A nanobody against an acetophenone carboxylase-like C-terminal domain

The surface this nanobody covers is an extended stretch near the target's N-terminus, running from loop into strand, together with neighbouring strands and the edge of a helix. It offers exposed backbone, several hydrophobic side chains and a histidine. The target is the acetophenone carboxylase-like C-terminal domain-containing protein of an Alphaproteobacteria bacterium, and the sequence may be just one domain of it.

Target sequence: MPEQAQRTDIIPAHKAMRPIYFDGALRQTPIYERDSLAADMRLQGPAVIEEFGSTTVIFPGQELAVDPHGILIIRPAPRPGAA

Starting nanobody (VHH): QVQLVESGGGLAQAGGSLRLSCAASGRTISNYIMAWFRQPPGKEREFVAAGDLDLDRIYYADSVKGRFTISRDNAKNTVYLQMNSLKPEDTAVYYCAAGLFVRISDQEWYSYWGQGTQVTVSS

Co-folded model of the target and the binder:
């Protein structure tokens, strides 16, 4: 059941891909519209969220989740292989 | 307003392979979450594979994981489903779908659908 829950996460399509520097390395980075983000959506960094007049950056190793009120929660992603 | 047309279905033997194509027109597939669903005879439509193919962020049903591969060719605006190690239980009508934001395995979240292509796997 836990793996099924991850496949039910809501994800948006990106509107563009752009190269952006993170920690001195150029990374192809998805660009999303803020208006396309809704509750229960999850995104892995790197990513950029655009809206009128502002941007939000999700760094490599971070993840974003959208809470039930539409608030963006950015947290470090769990490291694979840790026991 | 993307329009989707599947092809490549047919008859295969168990253990064989087929590749399905989903040609898109009207809009580029890179702006959609693309998916494959299937409807086995007498059963409800079920999830097969989906993802943001530009990000290589791809999800598979457990029953096809390791055997099926979704991919795309953006220049041809086409999505593929490579089906290897086919089993009789893979017999179904296969549908291509697209959505702008989706709950990955939930068909109700996909807004655009093809007509389907029949795959039949005999033992």
């Amino acid at each position: 059941m836990p793996e099924q829950a991850q496949r039910t996460d809501i994800i948006p399509a990106h509107k563009a891909m752009r190269p952006i520097y993170f920690d001195g390395a150029l990374r192809q980075t998805p660009i999303y519209e803020r208006d396309s983000l809704a509750a229960d959506m999850r995104l892995q960094g790197p990513a950029v969220i655009e809206e009128f007049g502002s941007t939000t950056v999700i760094f490599p190793g971070q993840e974003l989740a959208v809470d039930p009120h539409g608030i963006l929660i950015i947290r470090p992603a769990p490291r694979p292989g840790a026991a | 307003q993307v329009q989707l047309v599947e092809s490549g279905g047919g008859l295969a033997q168990a253990g064989g392979s087929l590749r399905l194509s989903c040609a898109a027109s009207g809009r580029t597939i890179s702006n959609y979450i693309m998916a494959w669903f299937r409807q086995p005879p007498g059963k409800e439509r079920e999830f097969v594979a989906a993802g943001d193919l530009d990000l290589d962020r791809i999800y598979y049903a457990d029953s096809v994981k390791g055997r099926f591969t979704i991919s795309r060719d953006n220049a041809k605006n086409t999505v593929y489903l490579q089906m290897n190690s086919l089993k009789p239980e893979d017999t179904a009508v296969y549908y291509c779908a697209a959505g702008l934001f989706v709950r990955i395995s939930d068909q109700e979240w996909y807004s655009y659908w093809g007509q389907g292509t029949q795959v039949t796997v005999s033992s």

However believable they seem, all structures and binding effects here are computed, not measured. Numbering is sequential along each chain and follows no antibody scheme. Mutations are always in the binder, and each mutant is built on and compared with the incumbent, the best design so far, which stays in place unless a replacement is stated.

Mutant 1. The pair p.Phe101His/p.Arg103Ser is predicted to weaken binding. In the starting CDR3, Phe101 rests against target Pro12 and Met41, while Arg103 lies along target Thr8 and Ile10 and hydrogen-bonds to the Thr8 backbone. The mutant cannot be placed reliably. Histidine is more polar than phenylalanine and serine lacks arginine's reach, so either could cost contact.

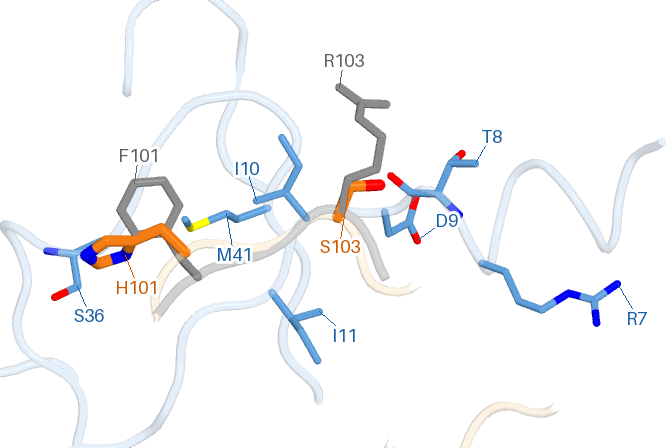
Mutations p.Phe101His/p.Arg103Ser overlaid on the earlier pose near target Thr8, Ile10 and Met41, with old side chains gray, new ones orange and target residues blue. Dashes in these pictures mark polar contacts in a single prediction; the discussion ignores those that don't recur across predictions.

Mutant 2. Affinity is expected to fall with p.Ser30Asn/p.Arg103Ser, and again no dependable pose emerges. Binder Ser30, in CDR1, only grazes target His14 and has little to lose. The recurring serine at 103 is the likelier cause, though it is never tested alone.

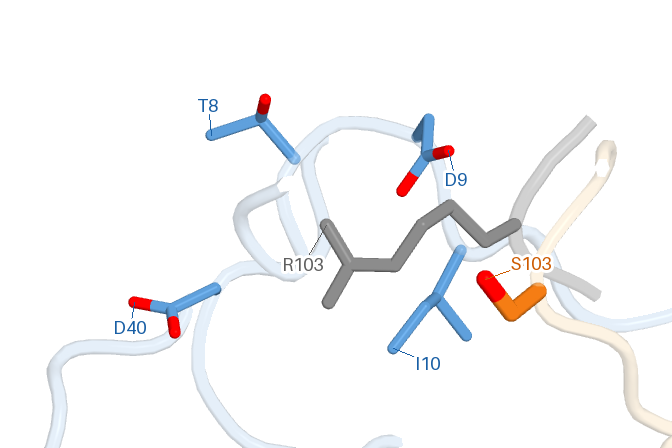
Mutation p.Arg103Ser beside target Thr8, Asp9 and Ile10.

Mutant 3. Combining p.Leu55Val/p.Val102Thr is predicted to diminish binding. Binder Leu55, in CDR2, touches target Met17 and Pro30, and binder Val102 pairs backbone to backbone with target Ile11. The new arrangement is uncertain. Valine may be too short at 55, while threonine keeps the shape at 102 but adds a hydroxyl near hydrophobic residues.

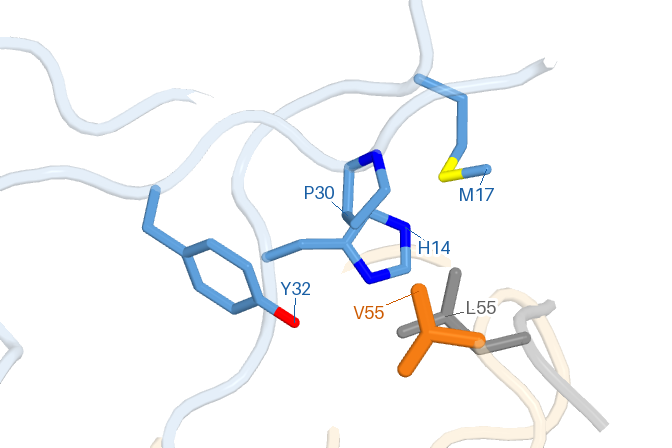
Mutation p.Leu55Val near target Met17 and Pro30.

Mutant 4. With p.Tyr32Trp/p.Tyr59Gly/p.Leu100Val, affinity is expected to be reduced. Binder Tyr32 brushes target Ala13, binder Leu100 bonds to that alanine through the backbone, and binder Tyr59 leans on target Arg7. No trustworthy pose results. Removing the ring at 59 is the most obvious loss, but the other mutations may contribute.

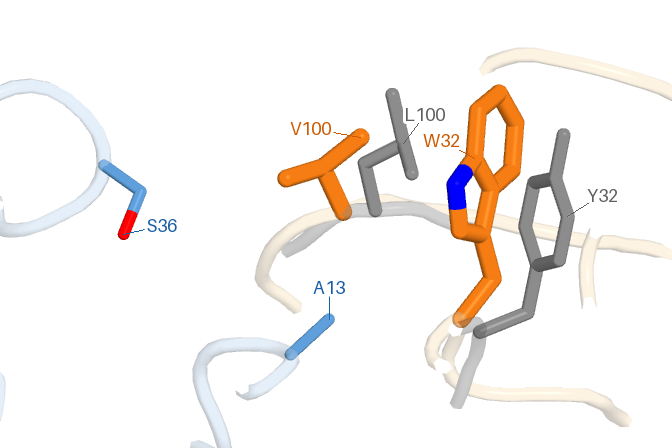
Mutations p.Leu100Val/p.Tyr32Trp with target Ala13 and Ser36.

Mutant 5. The combination p.Ser30Tyr/p.Leu100Arg/p.Phe101Val is predicted to strengthen binding. Where serine hardly reached target His14, binder Tyr30 covers His14, Ala16 and Met17 and hydrogen-bonds to the Met17 backbone. Binder Arg100 keeps the main-chain bond to target Ala13, and Val101 keeps target Pro12 while exchanging Met41 for Ser36. Unmutated binder Ser105 gains a bond to the target Arg7 backbone. Valine's preference for extended backbone may help CDR3 lie along the target, but the credit cannot be divided. This mutant becomes the incumbent.

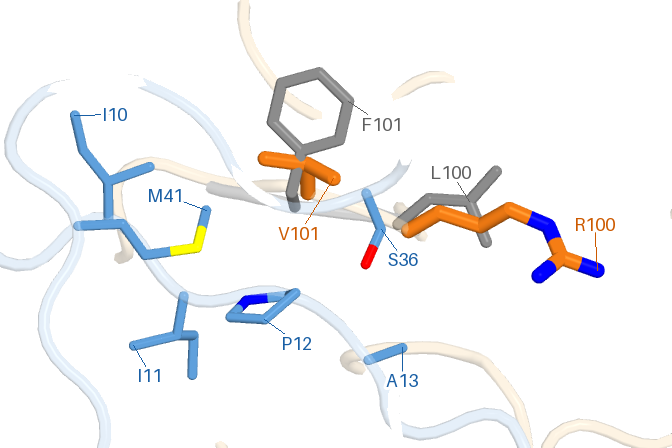
Mutations p.Phe101Val/p.Leu100Arg near target Pro12, Ala13, Ser36 and Met41.

Mutant 6. Binding is predicted to weaken greatly under p.Asp52Ser/p.Val102Tyr, which yields no credible complex. Binder Asp52, in CDR2, hydrogen-bonds to target His14, and the shorter serine may not bridge that gap. Tyrosine at 102 could also crowd the binder's backbone pairing with target Ile11.

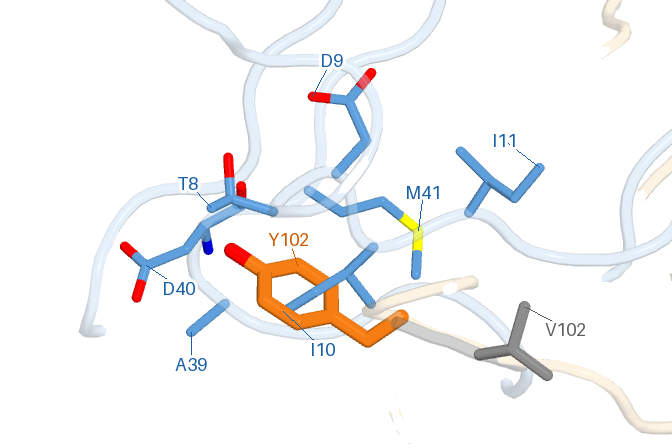
Mutation p.Val102Tyr overlaid on the earlier pose near target Ile10, Ile11 and Met41.

Mutant 7. The set p.Asp54Leu/p.Tyr59Lys/p.Gly99Pro is expected to reduce affinity sharply. In the incumbent, Asp54 bonds to target His14 and touches Met17, Tyr59 meets target Gln6 and bonds to Asp9, and Gly99 skims target Ala13. The mutant's position is unresolved. Leucine cannot make the aspartate's bond, lysine lacks the ring, and proline may distort the base of CDR3.

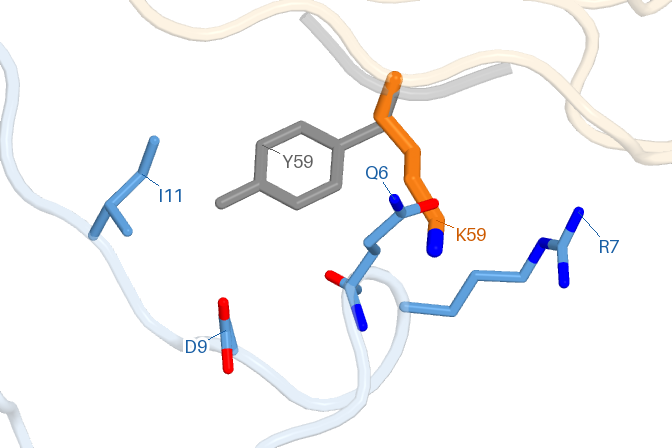
Mutation p.Tyr59Lys overlaid on the earlier pose beside target Gln6, Arg7, Asp9 and Ile11.

Mutant 8. Together, p.Ile33Ser/p.Tyr59Ala are predicted to diminish binding severely. Binder Ile33, in CDR1, sits against target Ile11, Pro12 and Ala13, a nonpolar patch that a small polar serine would probably cover poorly. Alanine at 59 can neither replace the binder's ring nor bond to target Asp9. No firm pose is found.

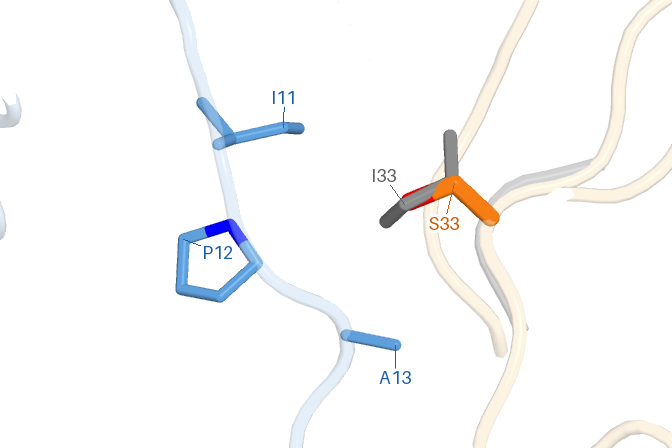
Mutation p.Ile33Ser overlaid on the earlier pose against target Ile11, Pro12 and Ala13.

Mutant 9. A large drop in affinity is expected from p.Asp52Leu/p.Asp54Ser/p.Arg57Leu. These mutations remove both binder aspartates that engage target His14, along with the arginine that forms a salt bridge to target Asp9 in this incumbent. The mutant has no settled placement, plausibly because CDR2 loses so much polar anchoring at once.

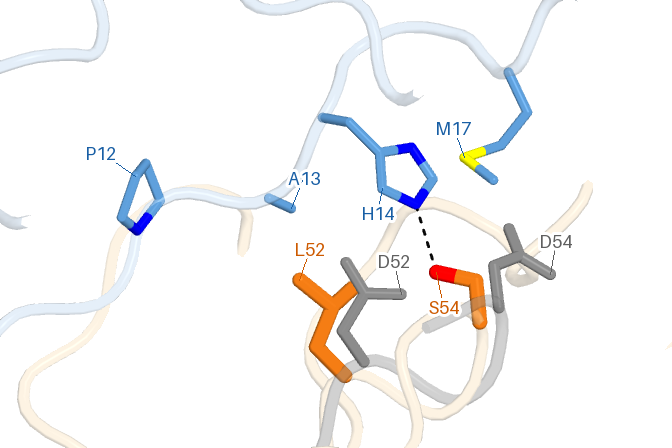
Mutations p.Asp52Leu/p.Asp54Ser around target Ala13, His14 and Met17.

Mutant 10. The mutations p.Tyr30Ser/p.Asn31Ser/p.Ile104Gly are predicted to weaken binding markedly, leaving the pose in doubt. Besides the ring at 30, the binder gives up Asn31, which bonds to the backbone of target His14 and Lys15, and Ile104, which pairs with target Asp9 and touches Ile11. Glycine could keep that backbone bond, but it offers no side chain and may loosen CDR3. The effects cannot be separated here.

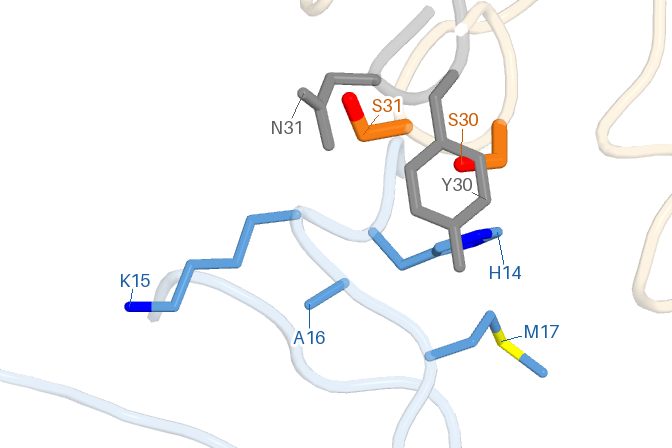
Mutations p.Asn31Ser/p.Tyr30Ser along target His14, Lys15, Ala16 and Met17.

Mutant 11. For p.Tyr30Val/p.Trp109Phe, the prediction is diminished binding. Binder Val30 retains only a glancing contact with target His14, while Phe109 still meets target Ile10 as the tryptophan did. Elsewhere, binder Ile104 and Ser105 lose their bonds to the backbone of target Asp9 and Arg7. The smaller ring at 109 may support CDR3 less well, though valine at 30 could also be responsible.

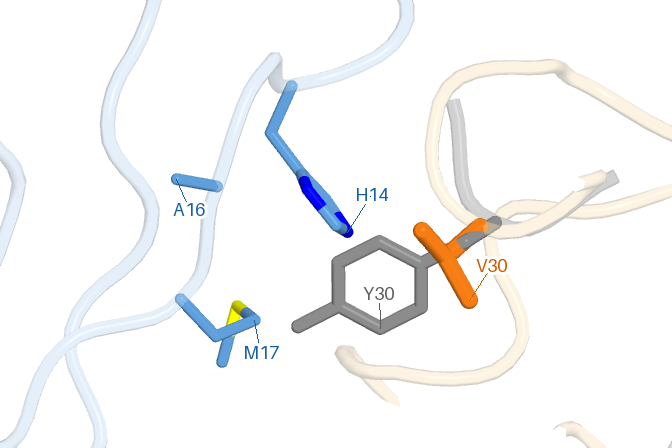
Mutation p.Tyr30Val near target His14, Ala16 and Met17.

Mutant 12. Introducing p.Leu55Ile/p.Ile104Val/p.Ser105Gly is expected to enhance affinity. Binder Ile55 preserves the contacts with target Met17 and Pro30. Binder Val104 keeps its hold on target Asp9 and Ile11, adds packing against Asp9 and gains a backbone bond to Arg7. Binder Gly105 bonds to target Arg7 through its main chain, where serine used its side chain. Smaller residues may let the two backbones approach more closely. This mutant is the new incumbent.

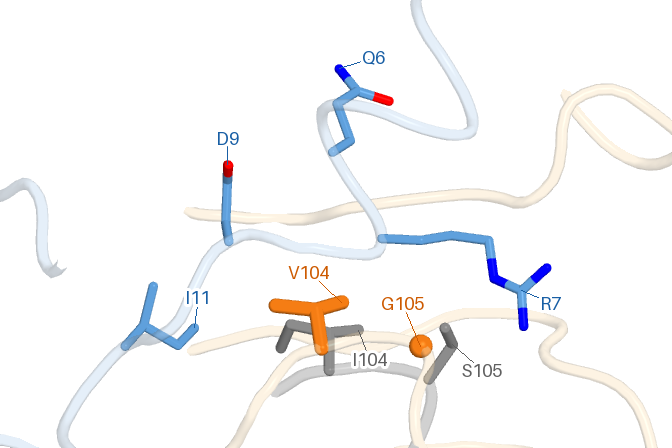
Mutations p.Ile104Val/p.Ser105Gly beside target Arg7, Asp9 and Ile11.

Mutant 13. The trio p.Ile55Met/p.Val102Ile/p.Gly105Asp is predicted to diminish binding substantially, with no convincing pose. Methionine puts a more flexible chain opposite target Met17 and Pro30. Binder positions 102 and 105 pair with the backbone of target Ile11 and Arg7, and added bulk at either, or charge at 105, might disturb that fit.

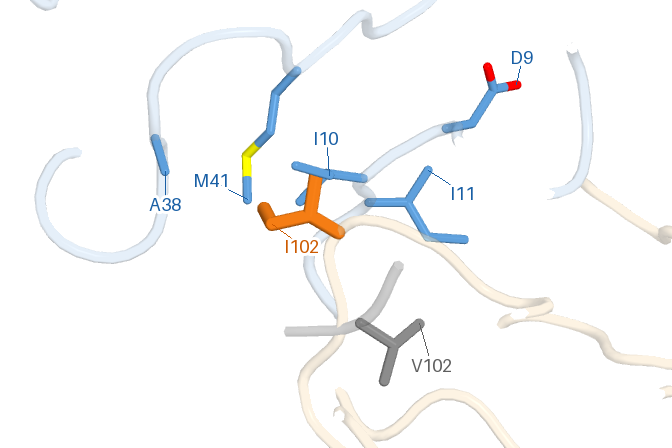
Mutation p.Val102Ile overlaid on the earlier pose near target Ile10, Ile11 and Met41.

Mutant 14. Affinity is expected to decline steeply with p.Ile33Arg/p.Arg57Gly. Binder position 33 brings a long charged chain to the nonpolar patch of target Ile11, Pro12 and Ala13. Glycine removes the binder arginine that now touches target Ile11 and bonds to the Arg42 backbone. The complex cannot be modelled with confidence, and either change could explain it.

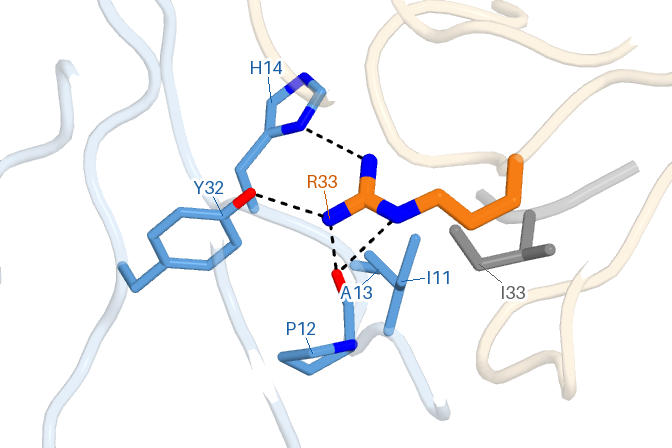
Mutation p.Ile33Arg facing target Ile11, Pro12 and Ala13.

Mutant 15. The pair p.Tyr30Ser/p.Arg103Lys is predicted to boost binding. Binder Ser30 keeps a main-chain bond to target His14 but gives up the tyrosine's contacts with His14, Ala16 and Met17. Binder Lys103 still lies along target Thr8 and Ile10, without arginine's hydrogen bond. These losses do not explain the gain, although they suggest that neither the ring nor that bond is essential. This mutant takes over as incumbent.

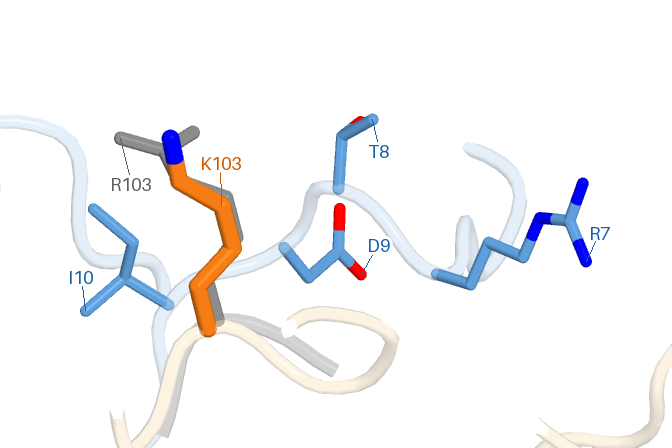
Mutation p.Arg103Lys alongside target Thr8 and Ile10.

Mutant 16. With p.Asn31Phe/p.Asp52Leu/p.Arg57Gln, binding is predicted to weaken drastically. Binder Phe31 rests on target Lys15 but loses the bonds to the His14 and Lys15 backbone. Binder Leu52 trades its bond to target His14 for contact with Ala13. Binder Gln57 scarcely reaches target Ile11 and Tyr32 and no longer bonds to Arg42, and binder Tyr59 lets go of target Asp9. The new nonpolar contacts apparently cannot repay the lost hydrogen bonds.

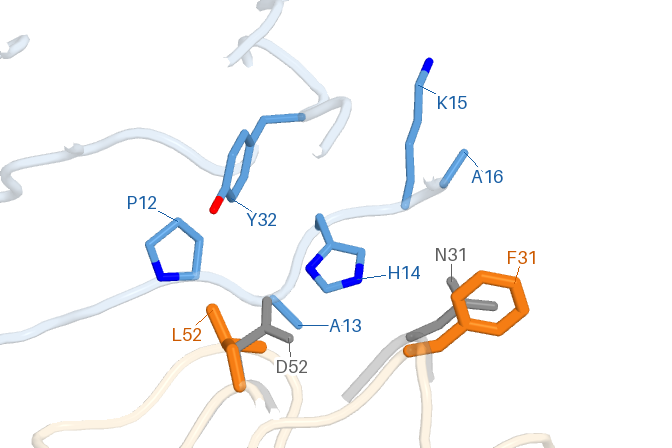
Mutations p.Asn31Phe/p.Asp52Leu near target Ala13, His14 and Lys15.

Mutant 17. The substitutions p.Gly99Phe/p.Val101Trp/p.Lys103Tyr are expected to reduce affinity heavily. In the incumbent, Gly99 just reaches target Ala13, Val101 nestles among target Pro12, Ser36 and Met41, and Lys103 follows target Thr8 and Ile10. No reliable pose remains, perhaps because so many large rings crowd CDR3 away from the target strand.

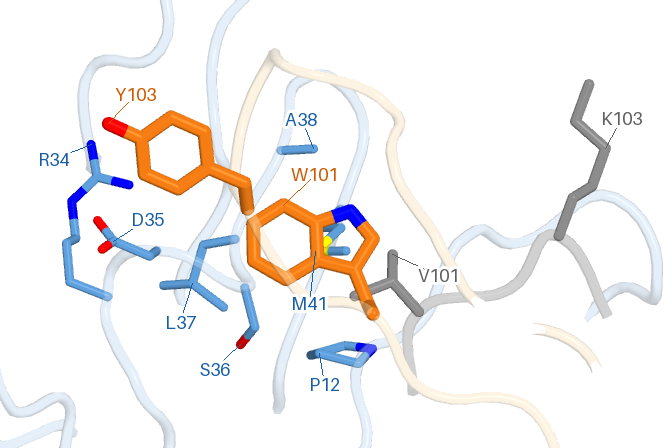
Mutations p.Val101Trp/p.Lys103Tyr overlaid on the earlier pose near target Pro12, Ser36 and Met41.

The best design overall is mutant 15, carrying p.Leu55Ile/p.Leu100Arg/p.Phe101Val/p.Arg103Lys/p.Ile104Val/p.Ser105Gly, with position 30 back to its original serine. It is predicted to bind far more strongly than the start, and its modelled interface is moderately confident.

Final sequence: QVQLVESGGGLAQAGGSLRLSCAASGRTISNYIMAWFRQPPGKEREFVAAGDLDIDRIYYADSVKGRFTISRDNAKNTVYLQMNSLKPEDTAVYYCAAGRVVKVGDQEWYSYWGQGTQVTVSS

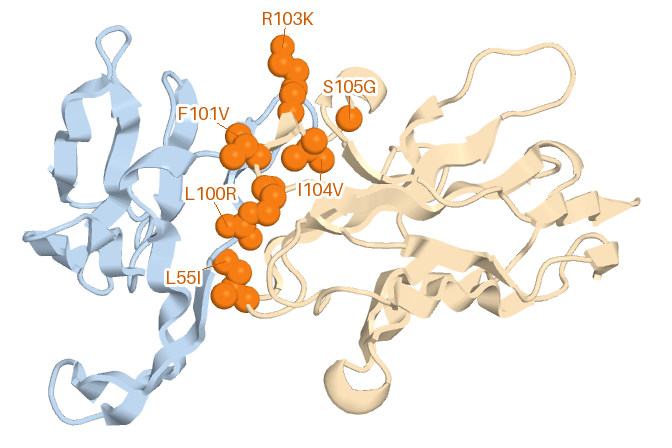
The final complex, with the target pale blue, the binder pale orange and side chains that differ from the start as orange spheres.

The predictions favor a CDR3 that pairs with the target's exposed backbone, binder positions 100, 102, 104 and 105 meeting target Ala13, Ile11, Asp9 and Arg7. Compact side chains suit this segment, with valine at 101, 102 and 104 and glycine at 105. Position 103 appears to need a long, flexible lysine or arginine along target Thr8 and Ile10, with binder Trp109 also covering Ile10.

Outside CDR3, they favor isoleucine at binder 33 against target Ile11 to Ala13, and isoleucine or leucine at binder 55 against target Met17 and Pro30. Target His14 and its neighbouring backbone call for polar partners, namely binder Asn31, Asp52 and Asp54, while serine suffices at 30. Binder Arg57 and Tyr59 supply hydrogen bonds to the target Arg42 backbone and to Asp9.

They disfavor added bulk along the paired CDR3, polar or charged residues at binder 33, truncation at 57, 59 or 103, and hydrophobic replacements for the partners of target His14. Since every mutant combines mutations, these preferences are inferences from groups of changes.